Q: The target is repressor protein CI from Enterobacterales: MKKLSERLNHAMIEMGVSSQSELARRSGVQQSIISKILSGKNETSKFSGKLASALGISADWLINGVGSMLGSNGKELNKIDASLQVDVWDESGKTGDVVLWMEQLPKHFRAYIMKKSSGVAEAPAGAIVVVDPTAKPGNGELIVTKIHNEISTYRFLEGGNGLGFLEVDDSRIPLSEITDPSCILGVAEQIFVRKLRK

The starting nanobody, numbered sequentially like the target, is: QVQLQESGGGLVQAGGSLRLSCAVSGSNFAWLTMGWYRQAPGKQREFVASIAGGGYTSYRDSVKGRFTISRDNAKNTVYLQMNSLKPEDTAVYYCNAEEKPSRGGRESIDYWGQGTQVTVSS

Predicted complex (target, then binder):
């Protein structure tokens, strides 16, 4: 394939990106620019890095036709994959497992997987709760805790002795006063929950 | 007003150990991120270790495995256990307390101790 337009079209087909609008959303490149590249009206390499990254292919191959479509892409994919990894922690500490996140997160963030439904609807069983372990919780924010060697998620409320309270959604359950902040593993920054069909 | 008082510095032979302490008053210690910094003569102050209220720790690469930061919330005290000391660890060690905002764009407030001298002889 001698032309950028041909390589881009080939890569879209092979990588299962069915539309220019989908590629635009994935790459941040305007659809009109993608259309011009595919028609051969725009041969600039300015956007090819973003397009190659969004497709999971070698930028060198896309731009210049050098190497294989997936050659240095294997290194590029592993590099992007590593940058999106979040370390999984549990009640015993760092597990050595990772989860792949939708965006790059700060390296110090930790993922906790809810083994049981917590007392809050945001974090049911199987939820992946990504925390900032260095953050101070604010009123109404969700936190991951380790209490009696059990990982769970609570809503944090300010007050009391200055350490605050743990709240669950059921208002009939009394607030639990925090006596030792070491039980707080971090402030929830993002939660992934799969919505199941009923 | 948050006040910090370091102790435990001194002279020690290379390969030896010291334990620094920093007592904290005037704030809710449990929500402070505590840290140790050091400054050798003619050099900029550098990060050594930190520990968040929930126990998350960070270390400068050059001290990982040799130094251990810990805190005792009941005594409002942070510790730095320094093992396998080297002459390049010689510096004034400063206790730091960082009061992070819970939310929003406000800056953290830093409090500093007076420093304690650590000297490692070869």
């Amino acid at each position: 394939m001698k032309k950028l337009s041909e390589r881009l079209n080939h890569a879209m087909i092979e990588m299962g990106v069915s539309s220019q609008s989908e590629l635009a959303r994935r790459s941040g490149v305007q659809q009109s620019i993608i259309s011009k590249i595919l028609s051969g009206k725009n041969e600039t390499s300015k956007f090819s890095g973003k397009l190659a990254s969004a497709l999971g292919i070698s930028a060198d191959w896309l731009i210049n036709g050098v190497g294989s479509m997936l050659g240095s892409n294997g290194k590029e994919l592993n590099k992007i994959d590593a940058s999106l990894q979040v370390d999984v922690w549990d009640e015993s500490g760092k597990t050595g497992d990772v989860v792949l996140w939708m965006e790059q997160l700060p390296k110090h963030f930790r993922a906790y997987i809810m083994k049981k439904s917590s007392g809050v609807a945001e974090a049911p069983a199987g939820a992946i709760v990504v925390v900032d372990p260095t953050a101070k919780p604010g009123n109404g924010e969700l936190i991951v805790t380790k209490i009696h060697n059990e990982i769970s998620t609570y809503r944090f409320l300010e007050g009391g002795n200055g350490l605050g309270f743990l709240e669950v959604d059921d208002s009939r359950i009394p607030l639990s006063e925090i006596t030792d902040p070491s039980c707080i593993l971090g402030v929830a920054e993002q939660i992934f929950v799969r919505k199941l069909r009923k | 007003q948050v006040q910090l008082q370091e102790s435990g510095g001194g002279l020690v032979q290379a390969g030896g150990s010291l334990r620094l302490s920093c007592a904290v008053s005037g704030s809710n210690f449990a929500w402070l991120t505590m840290g140790w910094y050091r400054q050798a003569p003619g050099k900029q102050r550098e990060f050594v270790a930190s520990i968040a209220g929930g126990g998350y720790t960070s270390y400068r690469d050059s001290v990982k495995g040799r130094f251990t930061i810990s805190r005792d919330n009941a005594k409002n005290t942070v510790y730095l256990q320094m093992n396998s000391l080297k002459p390049e660890d010689t510096a004034v060690y400063y206790c730091n307390a960082e009061e992070k905002p819970s939310r929003g764009g406000r800056e953290s407030i830093d409090y500093w101790g007076q420093g304690t001298q650590v000297t490692v002889s070869s």

A: Every structure and effect described here comes from computer prediction rather than measurement.

Q: The first step changes the binder's N to R at position 28, G to Q at 53 and G to V at 54. N28 hydrogen-bonds to the target's G162 backbone, and both glycines graze target P181 and S182. Improvement or regression?

A: A large predicted regression, with no reliable pose. The bigger side chains may crowd the interface, but none can be singled out.

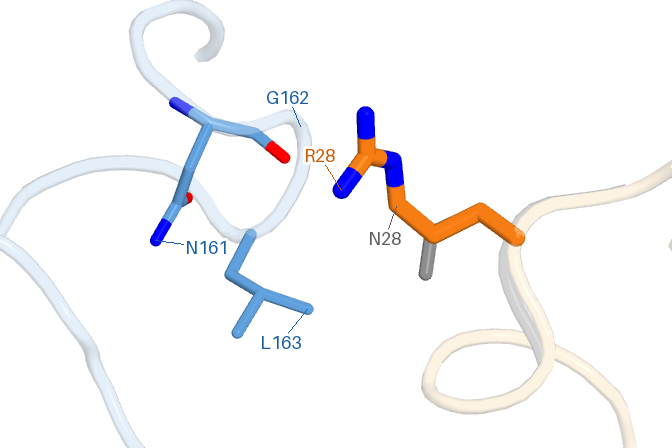
N to R at 28, overlaid on the earlier pose near target N161, G162 and L163, with the old side chain gray, the new orange and the target blue. Here and below, any dashes link polar atoms that lie close in one sampled model; the text follows the consensus of the predictions, so the two can differ.

Q: Take Y to H at position 56, where the tyrosine rests on target R110, P133 and T134. Claim: this binds better than the running best. Agree?

A: Disagree; it is predicted to bind far worse, and its placement is uncertain. Histidine is smaller and more polar, so it probably covers this patch less well.

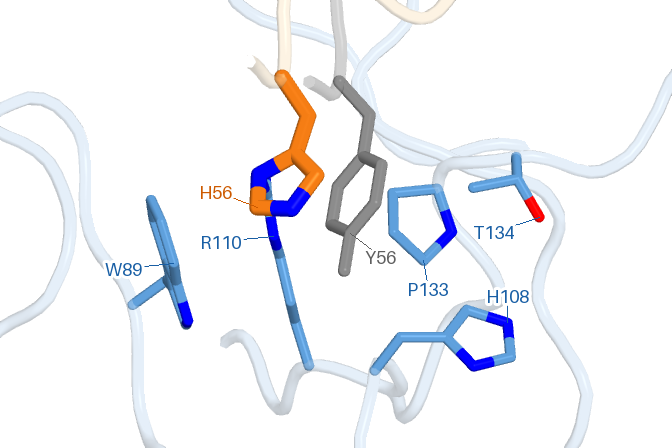
Y to H at 56, with target W89, H108, R110, P133 and T134.

Q: What would you anticipate from G to A at position 53, which brushes target P181 and S182?

A: A predicted improvement, making this the running best. Alanine touches the same residues lightly, while the pose shifts and binder N28 loses its hydrogen bond. The contacts don't explain the gain; the methyl group may steady CDR2.

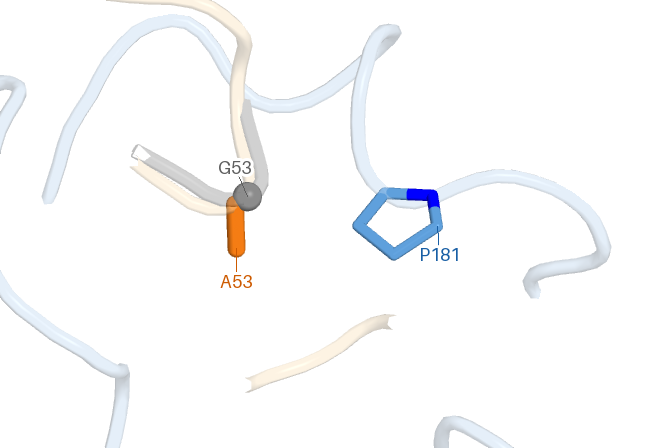
G to A at 53, beside target P181.

Q: Consider T to M at position 33, Y to R at 56 and R to N at 103. T33 grazes target T134, R103 grazes target N139, and Y56 now also lies against target H108. Should we expect improvement?

A: No, expect a steep decline, with no dependable pose. Arginine would trade a useful ring for a positive charge near target R110, though the other mutations could contribute.

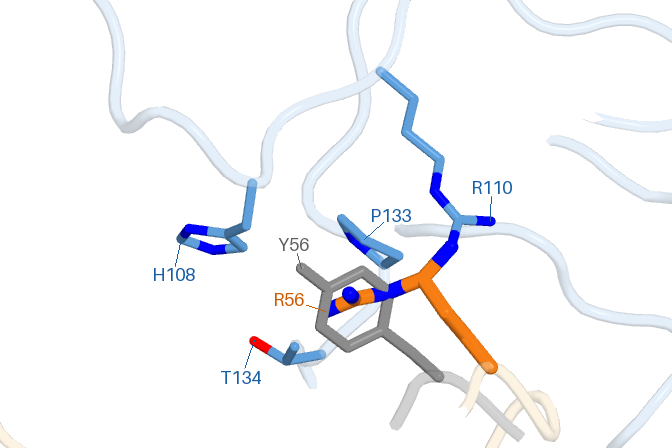
Y to R at 56, with target H108, R110, P133 and T134.

Q: Next come N to F at position 28, W to Y at 31 and R to V at 103. N28 and R103 make glancing contacts, while W31 nestles among target K136, P137, F156, L163, P181 and I184. Improvement or regression?

A: A large predicted regression, and the pose is unresolved. Tyrosine may underfill that mostly hydrophobic pocket, but its effect isn't isolated.

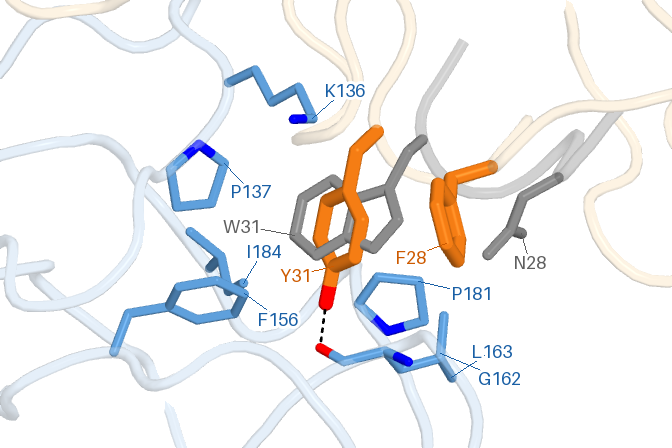
W to Y at 31 and N to F at 28, with target residues including F156, L163 and I184.

Q: Take G to Y at position 54, which skims target P181, S182 and I184. Claim: this binds better. Agree?

A: Disagree; the prediction is far worse. Yet tyrosine meets target P133, A135, P181, I184 and G186, and hydrogen-bonds to the A135 backbone. Those contacts don't account for the drop; accommodating the ring may strain the fit.

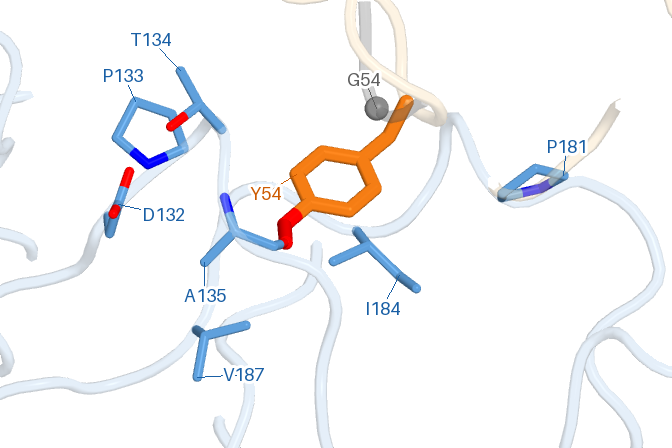
G to Y at 54, with target residues including P133, A135, P181 and I184.

Q: What would you anticipate from G to N at position 54, replacing that same lightly touching glycine?

A: Essentially no predicted change, so glycine stays. Asparagine hydrogen-bonds to the backbone of target P133 and I184, while binder Y56 loses contact with target H108. Gain and loss may cancel.

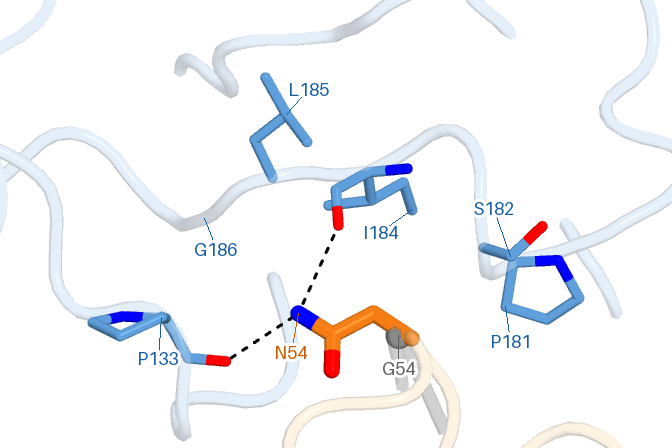
G to N at 54, with the old binder overlaid on the new pose near target P133, P181 and I184.

Q: With S to A at position 102, where serine hydrogen-bonds to target E158, should we expect improvement?

A: No, expect no meaningful change; the running best stands. Alanine just brushes target K136, P137 and G138. The serine's bond apparently adds little, perhaps because water serves equally well as a partner.

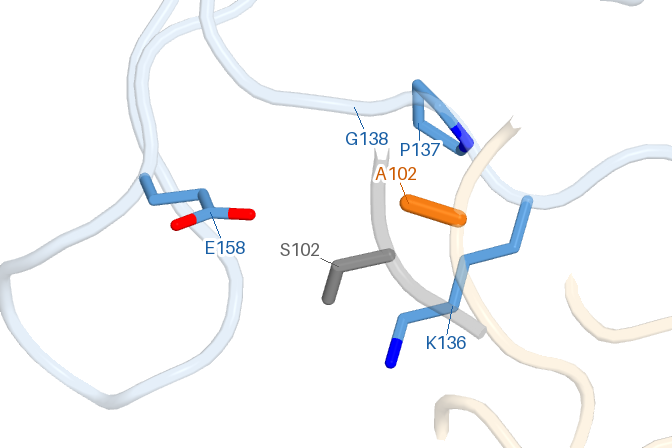
S to A at 102, with target K136, P137, G138 and E158.

Q: Now Y to F at position 56, K to N at 100 and P to V at 101. Y56 covers the target's P133 patch, K100 hydrogen-bonds to the target's T134 backbone, and P101 grazes target K136. Improvement or regression?

A: A large predicted regression, without a trustworthy pose. Losing the tyrosine's hydroxyl or the lysine's reach could matter, but this step can't separate the causes.

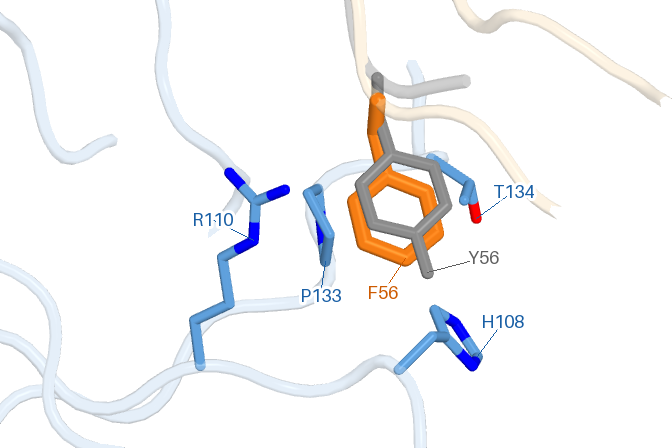
Y to F at 56, with target H108, R110, P133 and T134.

Q: Take N to G at position 28, W to P at 31, P to G at 101 and R to F at 103. W31 fills its pocket; the others touch the target only lightly. Claim: this binds better. Agree?

A: Disagree; it is predicted to bind far worse, with no settled placement. Proline probably leaves the pocket largely empty, and the glycines may loosen both loops.

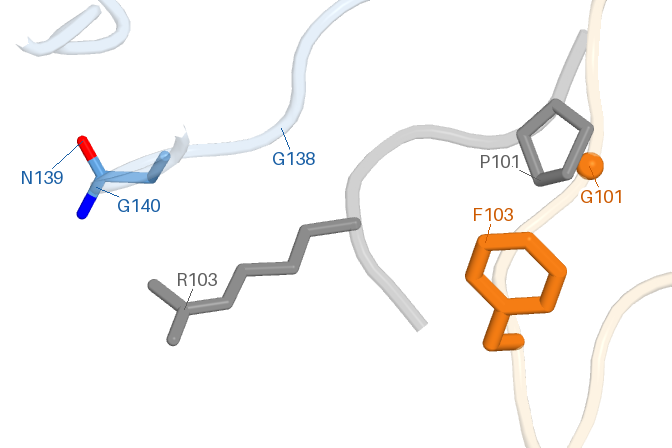
R to F at 103 and P to G at 101, overlaid on the earlier pose near target G138, N139 and G140.

Q: What would you anticipate from N to T at position 28, G to N at 54, E to D at 99 and S to P at 102? N28 and G54 graze the target, E99 has no lasting contact, and S102 bonds to target E158.

A: A predicted improvement, and all four carry forward. N54 again bonds to the backbone of target P133 and I184, and binder Y56 leaves target H108. P102 rests on target G138, D99 brushes target K136, and T28 has no lasting contact. Asparagine alone was neutral, so the other mutations or the combination likely matter; proline may stiffen CDR3.

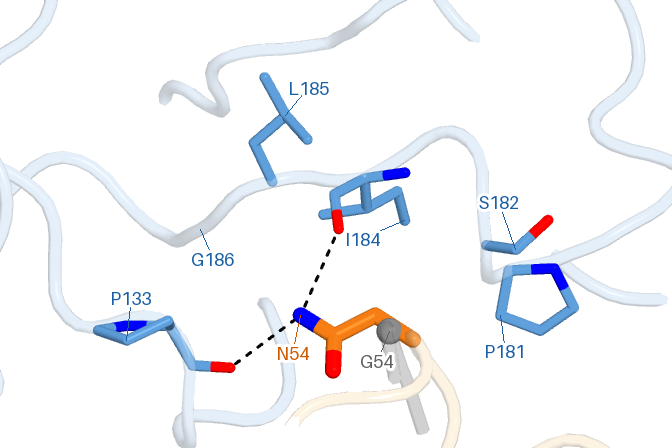
G to N at 54, with target residues including P133, I184 and G186.

Q: Consider Y to N at position 56, K to L at 100 and R to Y at 103. Y56 and K100 both engage target T134, and R103 now forms salt bridges with target E141 and E189. Should we expect improvement?

A: No, expect a sharp decline, with no convincing pose. Removing the ring, a hydrogen bond and the charge pairing together probably costs too much.

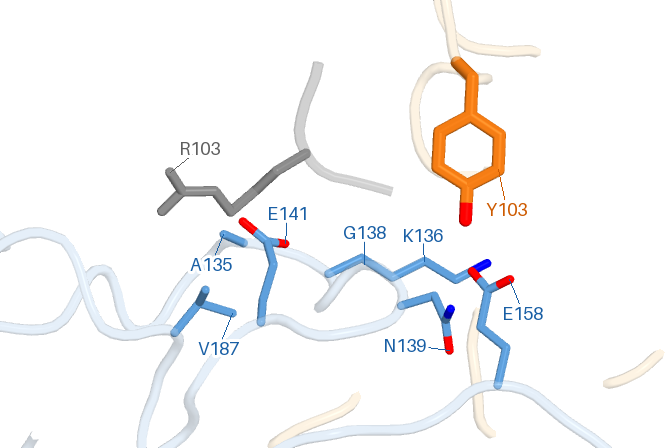
R to Y at 103, overlaid on the earlier pose near target N139, E141 and E158.

Q: Next are A to R at position 30, W to L at 31 and P to Q at 102. A30 lies against target L163 and P181, W31 occupies its pocket, and P102 meets target G138. Improvement or regression?

A: A large predicted regression. The pose shifts, and R30 and L31 each pack only against target L163, while Q102 keeps the G138 contact. The vacated pocket is a likely cause, though not an isolated one.

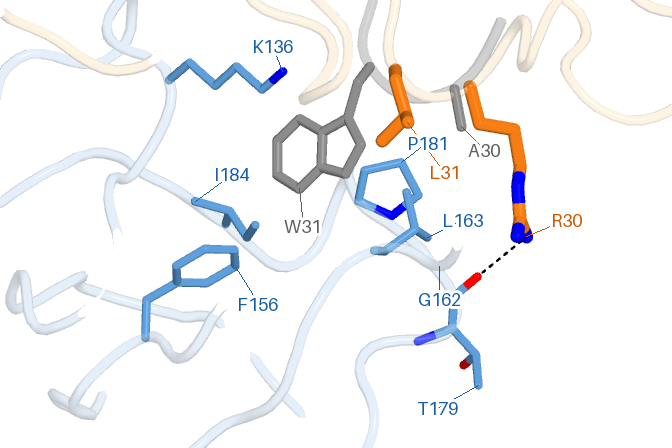
W to L at 31 and A to R at 30, with target residues including F156, L163 and P181.

Q: Take A to T at position 30, P to V at 101 and D to N at 110. A30 meets target L163 and P181, P101 grazes target K136, and D110 has no lasting contact. Claim: this binds better. Agree?

A: Agree, it is predicted to bind better and becomes the running best. T30 keeps alanine's partners, while V101 and N110 make no sustained contact. The pose shifts: binder P102 gains target P137, and binder R103 loses its salt bridge to target E189. Threonine may fit more snugly, or CDR3 may sit better.

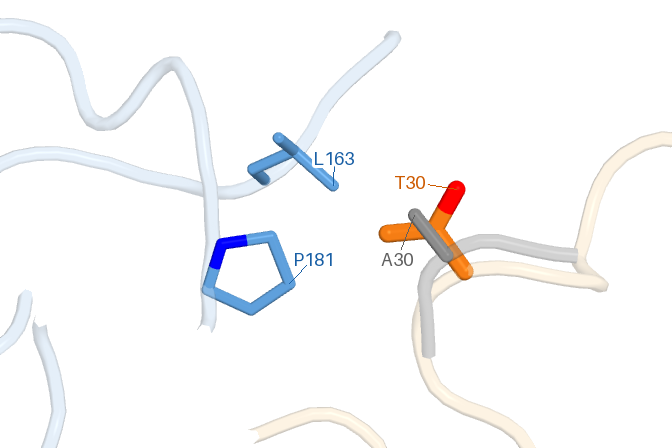
A to T at 30, with target L163 and P181.

Q: What would you anticipate from A to G at position 53, Y to H at 56 and P to V at 102? A53 now presses on target P181, Y56 on target R110, P133 and T134, and P102 on target P137 and G138.

A: A large predicted decline. G53 merely brushes target P181, H56 loses target R110, V102 only grazes target K136 and E141, and binder W31 loses target L163. This fits the earlier single mutations, which favored alanine at 53 and tyrosine at 56.

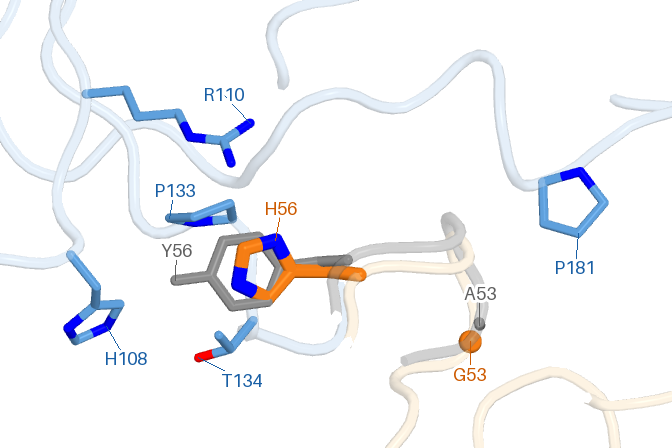
Y to H at 56 and A to G at 53, with target H108, R110, P133, T134 and P181.

Q: Which design is best overall?

A: The one completed by the mutations at 30, 101 and 110. It has a confidently modelled interface and is predicted to bind far better than the start: QVQLQESGGGLVQAGGSLRLSCAVSGSTFTWLTMGWYRQAPGKQREFVASIAANGYTSYRDSVKGRFTISRDNAKNTVYLQMNSLKPEDTAVYYCNAEDKVPRGGRESINYWGQGTQVTVSS

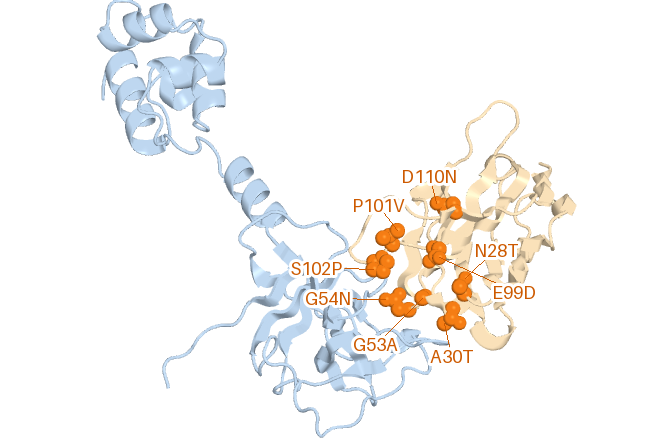
The final complex, target pale blue and binder pale orange, with side chains that differ from the start as orange spheres.

Q: What does this target want from a binder?

A: The predictions favor two aromatic anchors: W31 in the pocket around target F156, L163, P181 and I184, and Y56 across target R110, P133 and T134. Every variant replacing either fares far worse, although only histidine at 56 is tested alone.

Beside target P181, they favor compact side chains, threonine at 30 and alanine at 53. At 54, asparagine reaches the target's backbone without a penalty, whereas bulky tyrosine is disfavored.

In CDR3, the best model pairs D99 with target K136 in a salt bridge, bonds K100 to the target's T134 backbone, and sets P102 against target P137 and G138 and R103 against target E141. Their individual contributions remain uncertain. Overall, the predictions favor modest changes around intact anchors, and argue against shrinking those anchors or adding bulk at 54 merely to gain contacts.